# Side-chain recognition between a minibinder and a chemotaxis receptor domain

The target comes from a Marinimicrobia bacterium and is annotated as a chemotaxis methyl-accepting receptor HlyB-like 4HB MCP domain-containing protein. The sequence shown may be just one domain of it.

Target: MKNLLARGGIEFLAVLLGISGSLWVDDYRIDLANQEKTIVTLQSLGKELRDAKKYGDIRVQRIENESKALHYIIDNWGDIIPDSLMSIELGNWNLMLSLKAYLAFHPPKAIYNSLSNDGSIGLISNPELKKKINQVFEIRMNHLVEGIENQQYFYRRFNDYIIRNHPQLTNPDLTGRQKELEAFLSDRAIYGFLNEQKNMRDFVKGVIGAHLKEIQDLILTIDVYLERT

Starting minibinder, 91 residues: GEKKVIIRATFSGTEYEADLTYDPDDDIFENPVLEFTRVPADNSDIKSILSLAADFVVEDVVFGIATEDDFLEYMRDIMGDGYTFSLEAVN

Folding the sequences together gives this model.
């Protein structure tokens, strides 16, 4: 009786310790894998964020240059030399194309989307990182998308007006366009569109500027986290 | 490696062309070269249009942010239905 109970108790405890040890080893392996994946995830996000920052800095400078040209035309309405619309260049484009077009700011999100879809973002347990990642990739980017969509709607209206009311300005053959450029510069509806465009460019620049500040702050937070880990 | 995209614009049956060369493994914003291969020498309007298209390709299509269909929609919204655009990847 005594030896049977003592032997049965020892064997029962050995099984419990074996099960508990196996579960503890499995938990430890999962924790290591999750930590390693968090580090790789943050490194990948950091690269995307640095690329987005460089891209955004270029786009802000282009928006600033385009806004200067737009302000010049608005402030000097009635005194604009018609040929200057074709002969003055802003970066890679002539002034006329710079009024009719913009490059939308589309910050890179492909790495974030992949990591969100496979659950890698969800493994990040640090509350500060979770908050800043959400601010950059969800909150601010949705605000940017709304601003971009409003610009696209405006430019469709503006260019449709030009095509219908100033059709010779769509022809890349430049011969005999002096009178057409004069008509464009005396059209009060064009002046109205340019004033609406000015306000929209100022808004988008402000939203991009806020986004770039948030990106830089997140990059710093990631770097501190990776240094400590 | 170095990549090449041929950008074509057609207006009223006349085709214009530029070659965009870039290296996605390098500093993409400092390495692109645009060569106007079929553009009348004094047509700054077509050069500007092809430069806009190249800028979109470098900034949006090359980064994988936008699709070729997004490029074509963007160019149509700005230039109207009188223009047709195409992109041809060479490498």
């Amino acid at each position: 009786m005594k030896n049977l109970l003592a032997r049965g108790g020892i064997e029962f405890l050995a099984v419990l310790l074996g099960i508990s040890g196996s579960l503890w080893v499995d938990d430890y392996r999962i924790d290591l894998a999750n930590q390693e994946k968090t580090i790789v995830t943050l490194q990948s996000l950091g690269k995307e964020l640095r690329d987005a920052k460089k891209y955004g800095d270029i786009r802000v400078q282009r928006i600033e240059n385009e806004s200067k040209a737009l302000h010049y035309i608005i402030d000097n309405w009635g005194d604009i030399i018609p040929d200057s619309l074709m002969s003055i260049e802003l970066g890679n484009w002539n002034l006329m194309l710079s009024l009719k077009a913009y490059l939308a700011f589309h910050p890179p999100k492909a790495i974030y989307n992949s990591l969100s879809n496979d659950g890698s973002i969800g493994l990040i347990s640090n509350p500060e990182l979770k908050k800043k990642i959400n601010q950059v990739f969800e909150i601010r980017m949705n605000h940017l998308v709304e601003g971009i969509e409003n610009q696209q709607y405006f430019y469709r209206r503006f260019n449709d007006y030009i095509i219908r009311n100033h059709p010779q300005l769509t022809n890349p053959d430049l011969t005999g366009r002096q009178k057409e450029l004069e008509a464009f510069l005396s059209d009060r509806a064009i002046y109205g569109f340019l004033n609406e465009q000015k306000n929209m460019r100022d808004f988008v620049k402000g939203v991009i500027g806020a986004h770039l500040k948030e990106i830089q702050d997140l990059i710093l937070t990631i770097d501190v986290y990776l240094e400590r880990t | 490696g170095e990549k090449k995209v041929i950008i074509r614009a057609t207006f009223s049956g006349t085709e214009y062309e530029a070659d965009l060369t870039y290296d996605p493994d390098d500093d993409i914003f400092e390495n692109p070269v645009l060569e106007f291969t079929r553009v009348p020498a004094d047509n700054s309007d077509i050069k500007s249009i092809l430069s806009l298209a190249a800028d979109f390709v470098v900034e949006d299509v090359v980064f994988g942010i936008a699709t070729e269909d997004d490029f074509l929609e963007y160019m149509r919204d700005i230039m109207g239905d009188g223009y047709t655009f195409s992109l041809e990847a060479v490498n």

The site spans several target helices and loops. One helix presents Lys54, Tyr55, Ile58, Arg59 and Arg62, while the stretch from Trp93 to Pro108 offers nonpolar side chains and backbone hydrogen-bonding groups. Arg156 and the segment around Pro172 also take part. The binder meets this surface mainly with two helices and nearby loops.

All structures and outcomes here are a computer model's predictions, not laboratory measurements. Every swap is made in the binder, and each mutant is compared with the baseline, the best design up to that point.

## 1. Binder Glu59 and Ile78

With aspartate in place of Glu59 and proline in place of Ile78, predicted affinity decreases sharply. Aspartate keeps the salt bridges to target Arg59 and Arg62. Proline leaves target Lys100 and Ala101 for Asn159 and, lacking a backbone NH, may distort the second helix, although its effect is not isolated.

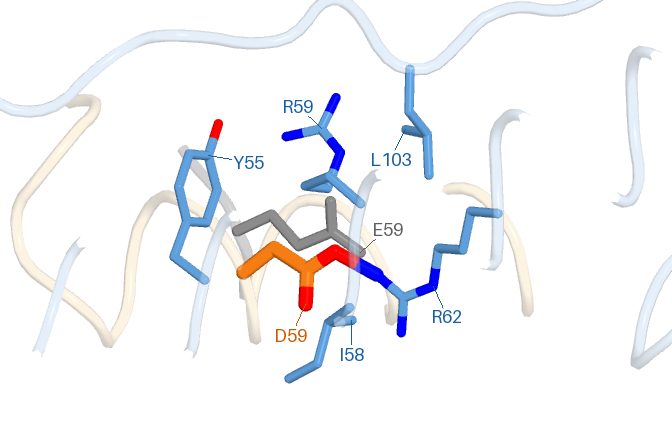
Aspartate in place of Glu59 near target Arg59 and Arg62, with the old side chain gray, the new one orange and target residues blue. Dashes in these pictures mark polar contacts in a single prediction; the discussion ignores those that don't recur across predictions.

## 2. Binder Phe11 and Ser51

Methionine in place of Phe11 and lysine in place of Ser51 bring a large decrease in predicted affinity. Originally the phenylalanine rests on target Asn171 and Pro172, and the serine on target Asn92. The mutant cannot be placed reliably on the target, so no new contacts are available to explain the result.

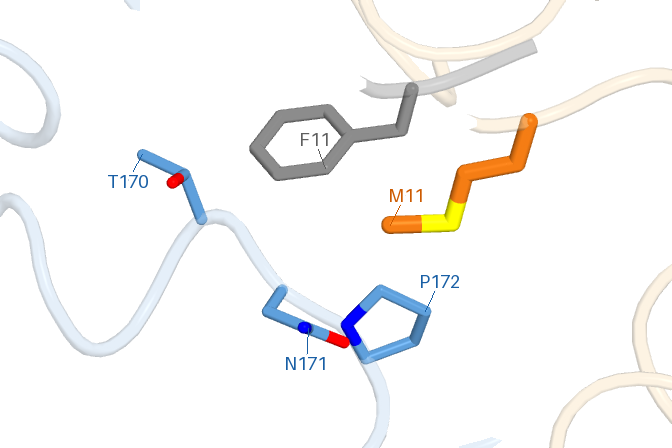
Methionine in place of Phe11, with target Thr170, Asn171 and Pro172.

## 3. Binder Asp45 and Tyr83

Given tyrosine in place of Asp45 and tryptophan in place of Tyr83, predicted affinity increases. Position 45 trades a salt bridge with target Arg177 for packing against Met86, Met96 and Leu97, a nonpolar patch that plausibly suits a ring. Tryptophan repeats its predecessor's contacts with target Thr170 and Pro172. Both swaps enter the baseline.

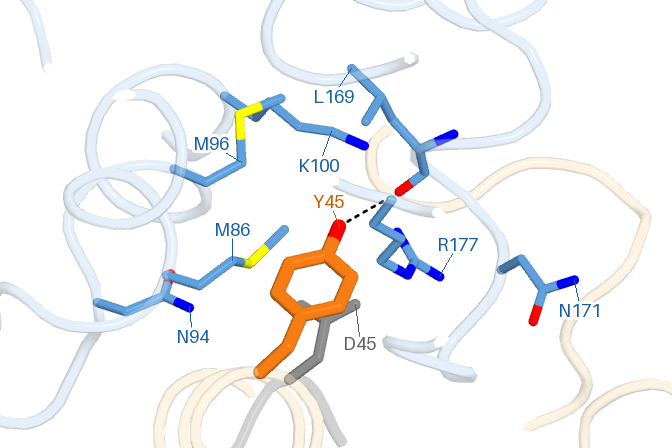
Tyrosine in place of Asp45, with target Met86, Met96 and Arg177.

## 4. Binder Ile46 and Glu59

Valine in place of Ile46, together with tyrosine in place of Glu59, increases predicted affinity. Valine stays against target Pro172. Tyrosine gives up the salt bridges and lies against target Ile58 and Arg59, while binder Asp55 picks up a salt bridge to that arginine. The pair may therefore add packing while keeping the charge partnered. Both swaps are carried forward.

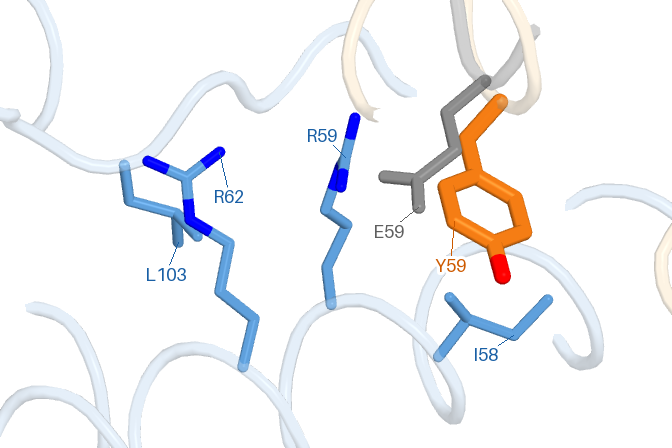
Tyrosine in place of Glu59, with target Ile58, Arg59 and Arg62.

## 5. Binder Asp55 and Asp60

With threonine in place of Asp55 and asparagine in place of Asp60, predicted affinity decreases steeply. Threonine touches target Leu103 but loses the salt bridges to Arg59 and Arg62. Asparagine still touches target His106, without the former hydrogen bonds to it and Tyr55 or the bridge to Arg59. Removing both negative charges probably leaves the arginines poorly compensated.

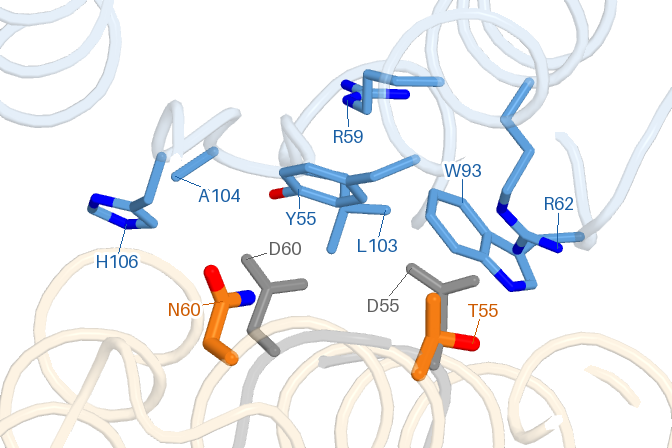
Threonine in place of Asp55 and asparagine in place of Asp60, with target Arg59, Arg62 and His106.

## 6. Binder Leu52 and Ile65

Glutamate in place of Leu52 and alanine in place of Ile65 leave predicted affinity about the same. Glutamate exchanges packing on target Trp93, Leu97 and Ala101 for a salt bridge to Arg62. Alanine loses target Tyr55 and Pro108 but touches Lys109 and forms a backbone hydrogen bond with His106. Gains and losses may cancel, and the baseline stands.

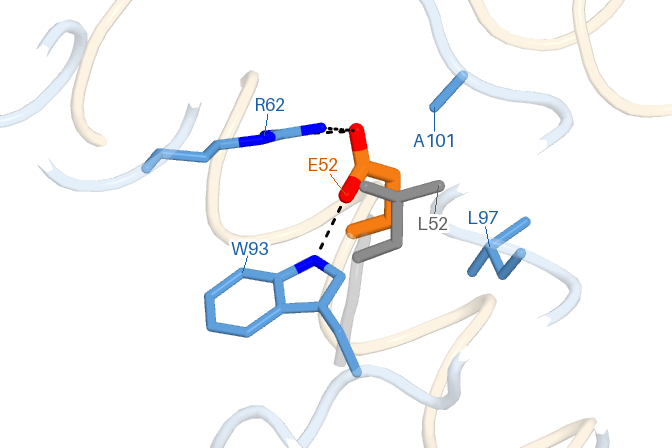
Glutamate in place of Leu52, with target Arg62, Trp93, Leu97 and Ala101.

## 7. Binder Tyr16 and Phe29

For arginine in place of Tyr16 and methionine in place of Phe29, predicted affinity is essentially unchanged. Arginine replaces contact with target Pro172 by a salt bridge to Asp173. Methionine, long and nonpolar, reaches target Lys54 and Ile58 as the ring does. Neither swap is kept.

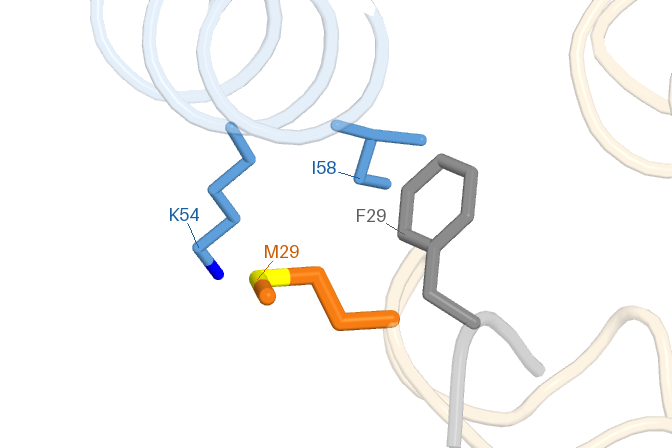
Methionine in place of Phe29, with target Lys54 and Ile58.

## 8. Binder Leu52 and Ala66

Asparagine in place of Leu52 and leucine in place of Ala66 decrease predicted affinity markedly. Asparagine retains target Trp93 and Leu97, loses Ala101 and hydrogen-bonds to Arg62. Leucine touches target His106, as alanine does. A neutral amide may repay lost nonpolar contact less well than glutamate's charge, but the added bulk at position 66 could also be responsible.

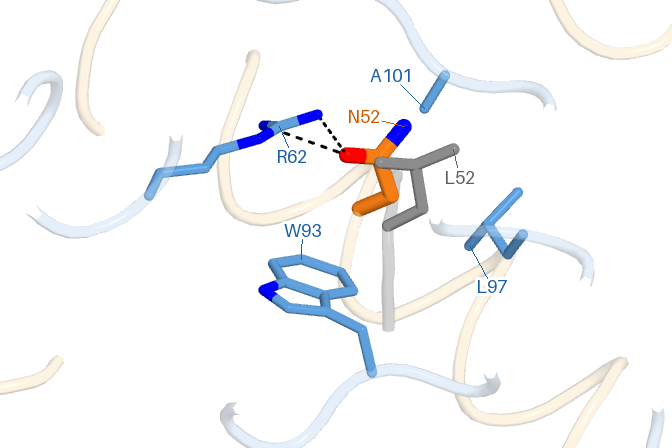
Asparagine in place of Leu52, with target Arg62, Trp93, Leu97 and Ala101.

## 9. Binder Phe29 and Asp55

With valine in place of Phe29 and isoleucine in place of Asp55, the decrease in predicted affinity is large. Valine makes no lasting contact with target Lys54 or Ile58. Isoleucine preserves packing on target Trp93 but cannot pair with Arg59 or Arg62. Either loss could contribute.

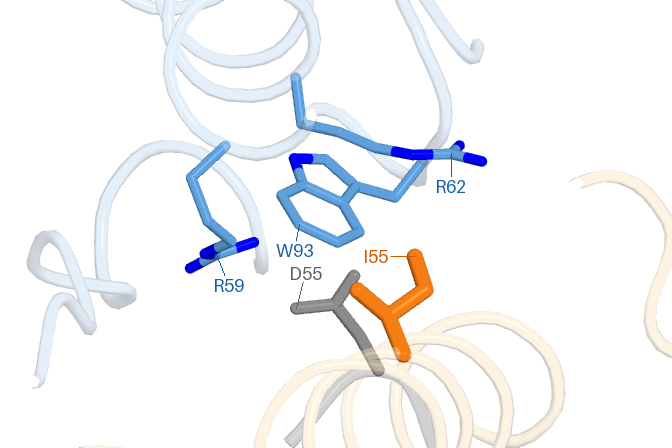
Isoleucine in place of Asp55, with target Arg59, Arg62 and Trp93.

## 10. Binder Leu52 and Asp55

Aspartate in place of Leu52, combined with valine in place of Asp55, greatly decreases predicted affinity. The new aspartate bridges to target Arg62 and touches Trp93, but loses Leu97 and Ala101. Valine only grazes target Arg59. Moving the carboxylate about one helical turn apparently fails to replace the original arrangement of charge and packing.

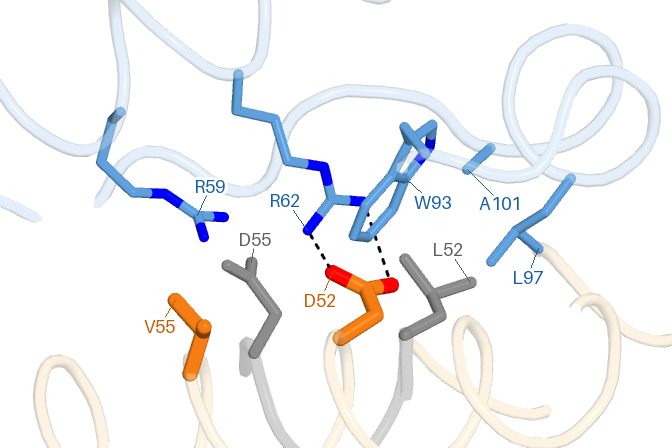
Aspartate in place of Leu52 and valine in place of Asp55, with target Arg59, Arg62 and Trp93.

## 11. Binder Ile78

Methionine in place of Ile78 decreases predicted affinity sharply. Isoleucine sits against target Lys100 and Ala101, with a backbone hydrogen bond to the lysine. Methionine keeps Ala101 but loses Lys100, touching target Tyr102 and bonding through its backbone to Asn159. Both side chains are nonpolar, so isoleucine's compact, branched shape is the likely distinction.

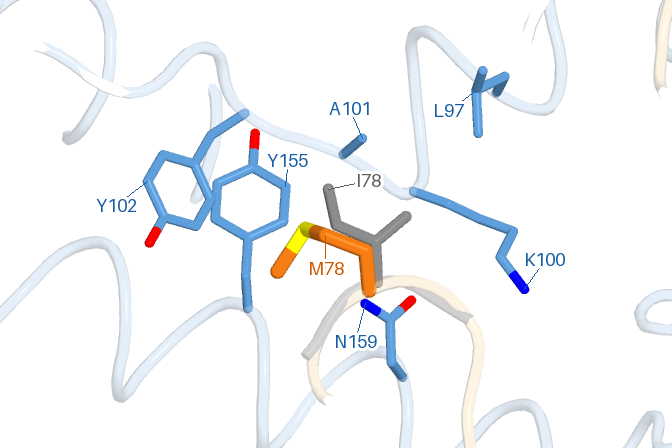
Methionine in place of Ile78, with target Lys100, Ala101, Tyr102 and Asn159.

## 12. Binder Trp83

With tyrosine in place of Trp83, restoring the starting residue, predicted affinity increases. Both rings hydrogen-bond to the backbone of target Thr170 and lie against Pro172, so local contacts do not explain the difference. Elsewhere, binder Tyr45 gains contact with target Asn94, and binder Asp60 engages target His106 more fully. The result suggests that Tyr45 accounts for the gain in mutant 3. This mutant becomes the baseline.

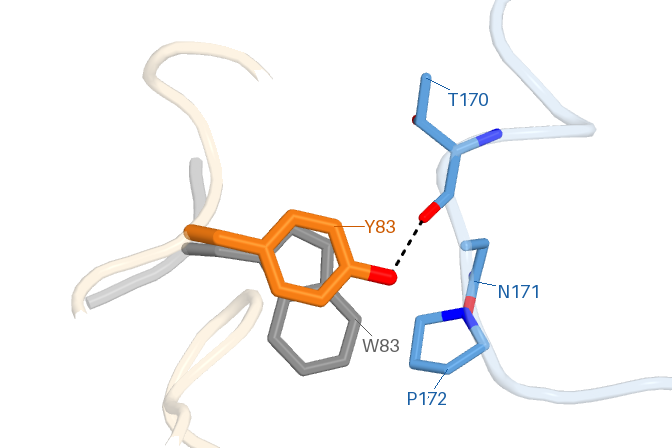
Tyrosine in place of Trp83, with target Thr170, Asn171 and Pro172.

## 13. Binder Ser48

Leucine in place of Ser48 produces a steep decrease in predicted affinity. Serine nestles against target Trp93 and Leu97 and hydrogen-bonds to the backbone of Asn94. No dependable bound arrangement emerges for the mutant. Leucine lacks the hydroxyl and is probably too large for the space.

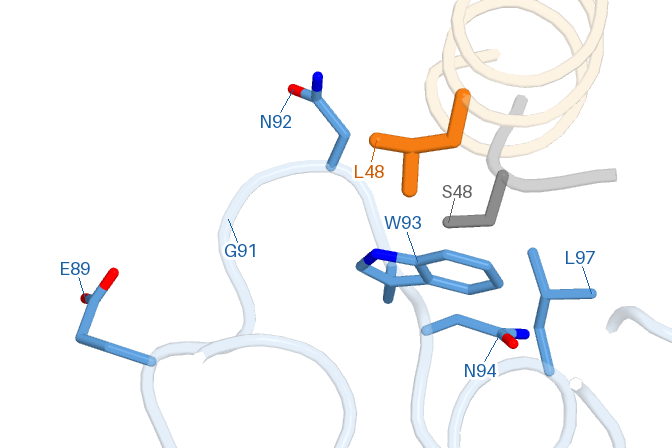
Leucine in place of Ser48, with target Trp93, Asn94 and Leu97.

## 14. Binder Ser12 and Tyr59

With aspartate in place of Ser12 and histidine in place of Tyr59, predicted affinity decreases. Neither residue at position 12 holds a contact with the target. Histidine keeps target Ile58 and Arg59 but loses Tyr55, and binder Phe63 loses target Tyr55 and Pro108. The smaller ring may support this cluster less well, though an indirect effect of Asp12 remains possible.

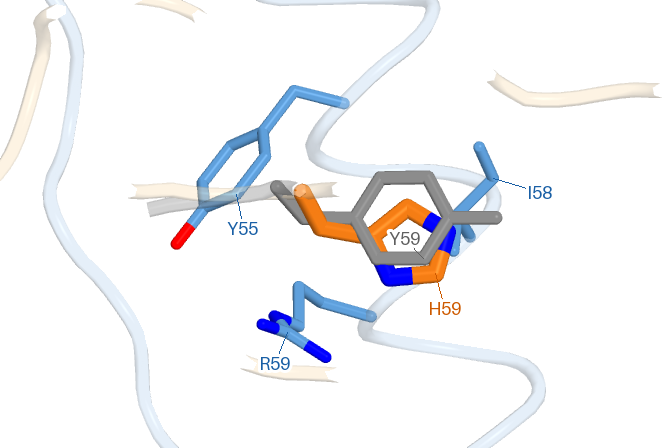
Histidine in place of Tyr59, with target Tyr55, Ile58 and Arg59.

## 15. Binder Tyr74

Phenylalanine in place of Tyr74 decreases predicted affinity by a wide margin. The ring still rests on target Tyr102 and Ala104, but the hydrogen bonds to target Arg62 and the Tyr102 backbone disappear. Since only a hydroxyl is removed, those bonds are the likely source of tyrosine's advantage.

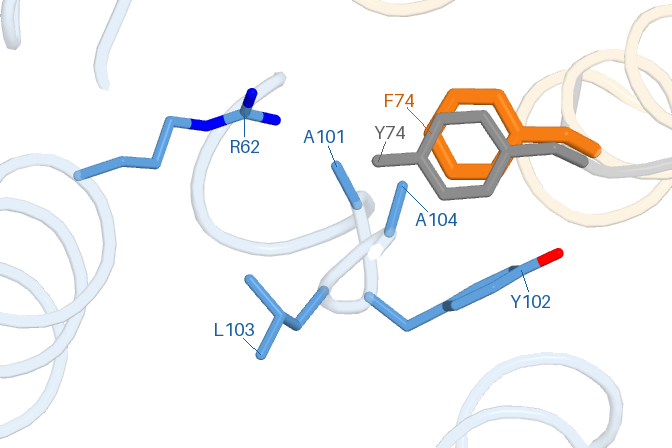
Phenylalanine in place of Tyr74, with target Arg62, Tyr102 and Ala104.

## 16. Binder Phe56

With leucine in place of Phe56, predicted affinity decreases greatly. Phenylalanine lies against target Ala104 and His106, whereas leucine merely brushes Ala104 and Arg59. Binder Leu52 and Asp55 also lose packing. A broad ring seems to fill this space in a way the smaller side chain cannot.

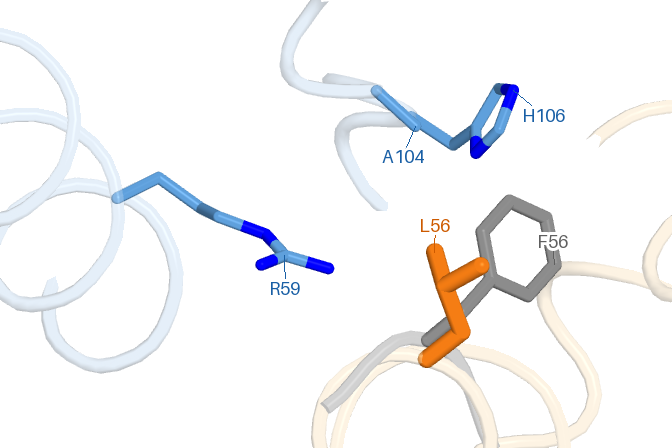
Leucine in place of Phe56, with target Arg59, Ala104 and His106.

## 17. Binder Phe29 and Tyr74

Arginine in place of Phe29 and phenylalanine in place of Tyr74 give a large decrease in predicted affinity. Arginine abandons target Lys54, Tyr55 and Ile58 for a hydrogen bond to the Asp51 backbone. Position 74 again loses its hydrogen bonds. That swap is costly alone, so arginine's own effect is unresolved.

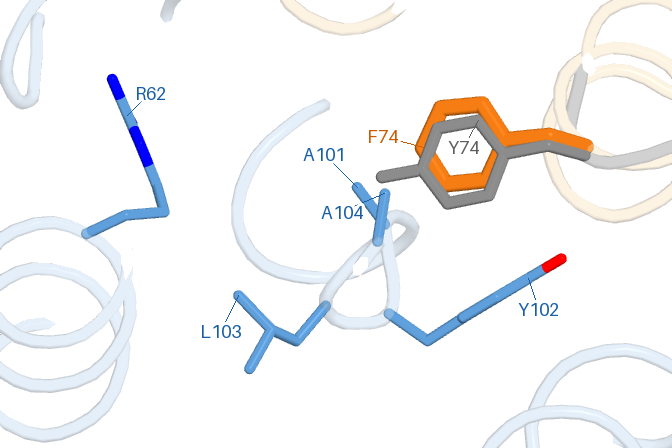
Phenylalanine in place of Tyr74, with target Arg62, Ala101 and Tyr102.

## 18. Binder Phe29

Valine in place of Phe29, as the sole swap, decreases predicted affinity. Contact with target Lys54, Tyr55 and Ile58 vanishes, presumably because valine lacks the reach of phenylalanine or methionine. The decrease is milder than in mutant 9, which suggests that losing Asp55 adds a cost there, although the baselines differ at position 83.

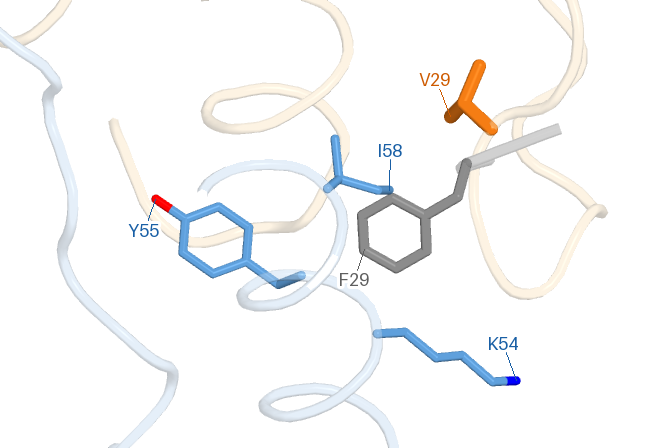
Valine in place of Phe29, with target Lys54, Tyr55 and Ile58.

## The resulting design

Mutant 12 is the best overall: GEKKVIIRATFSGTEYEADLTYDPDDDIFENPVLEFTRVPADNSYVKSILSLAADFVVYDVVFGIATEDDFLEYMRDIMGDGYTFSLEAVN

It differs from the start by tyrosine in place of Asp45, valine in place of Ile46 and tyrosine in place of Glu59. Its interface is modelled with confidence, and its predicted affinity is much higher than the starting design's.

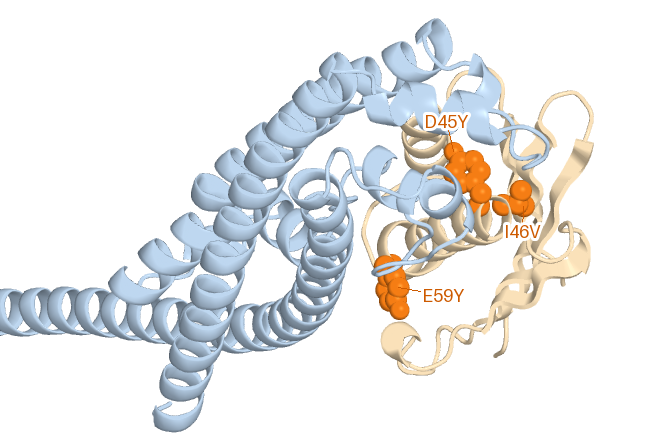
The final complex, with the target pale blue, the binder pale orange and side chains that differ from the start as orange spheres.

## What the target wants from a binder

Along the binder's first helix, the predictions favor aromatic rings on nonpolar surfaces: Tyr45 against target Met86, Met96 and Leu97, Phe56 against target Ala104 and His106, and probably Tyr59 against target Ile58 and Arg59. Position 48 does better with a small hydrogen-bonding serine than with leucine. Aspartates at binder positions 55 and 60 appear to suit the target's arginines, and leucine at 52 suits target Trp93 and Leu97, though these three positions are changed only in paired swaps.

Elsewhere in the binder, the predictions favor the hydroxyl of Tyr74, directed at target Arg62 and the Tyr102 backbone, and branched Ile78 against target Lys100 and Ala101. Tyrosine is preferred to tryptophan at 83, and position 29 calls for a nonpolar side chain long enough to reach target Lys54 and Ile58.

The changes to avoid, by these predictions, are removing charge opposite the arginines, crowding position 48 and shrinking the rings at 29 and 56. Even conservative swaps can be costly when they remove a well-placed hydroxyl or alter a closely fitted shape.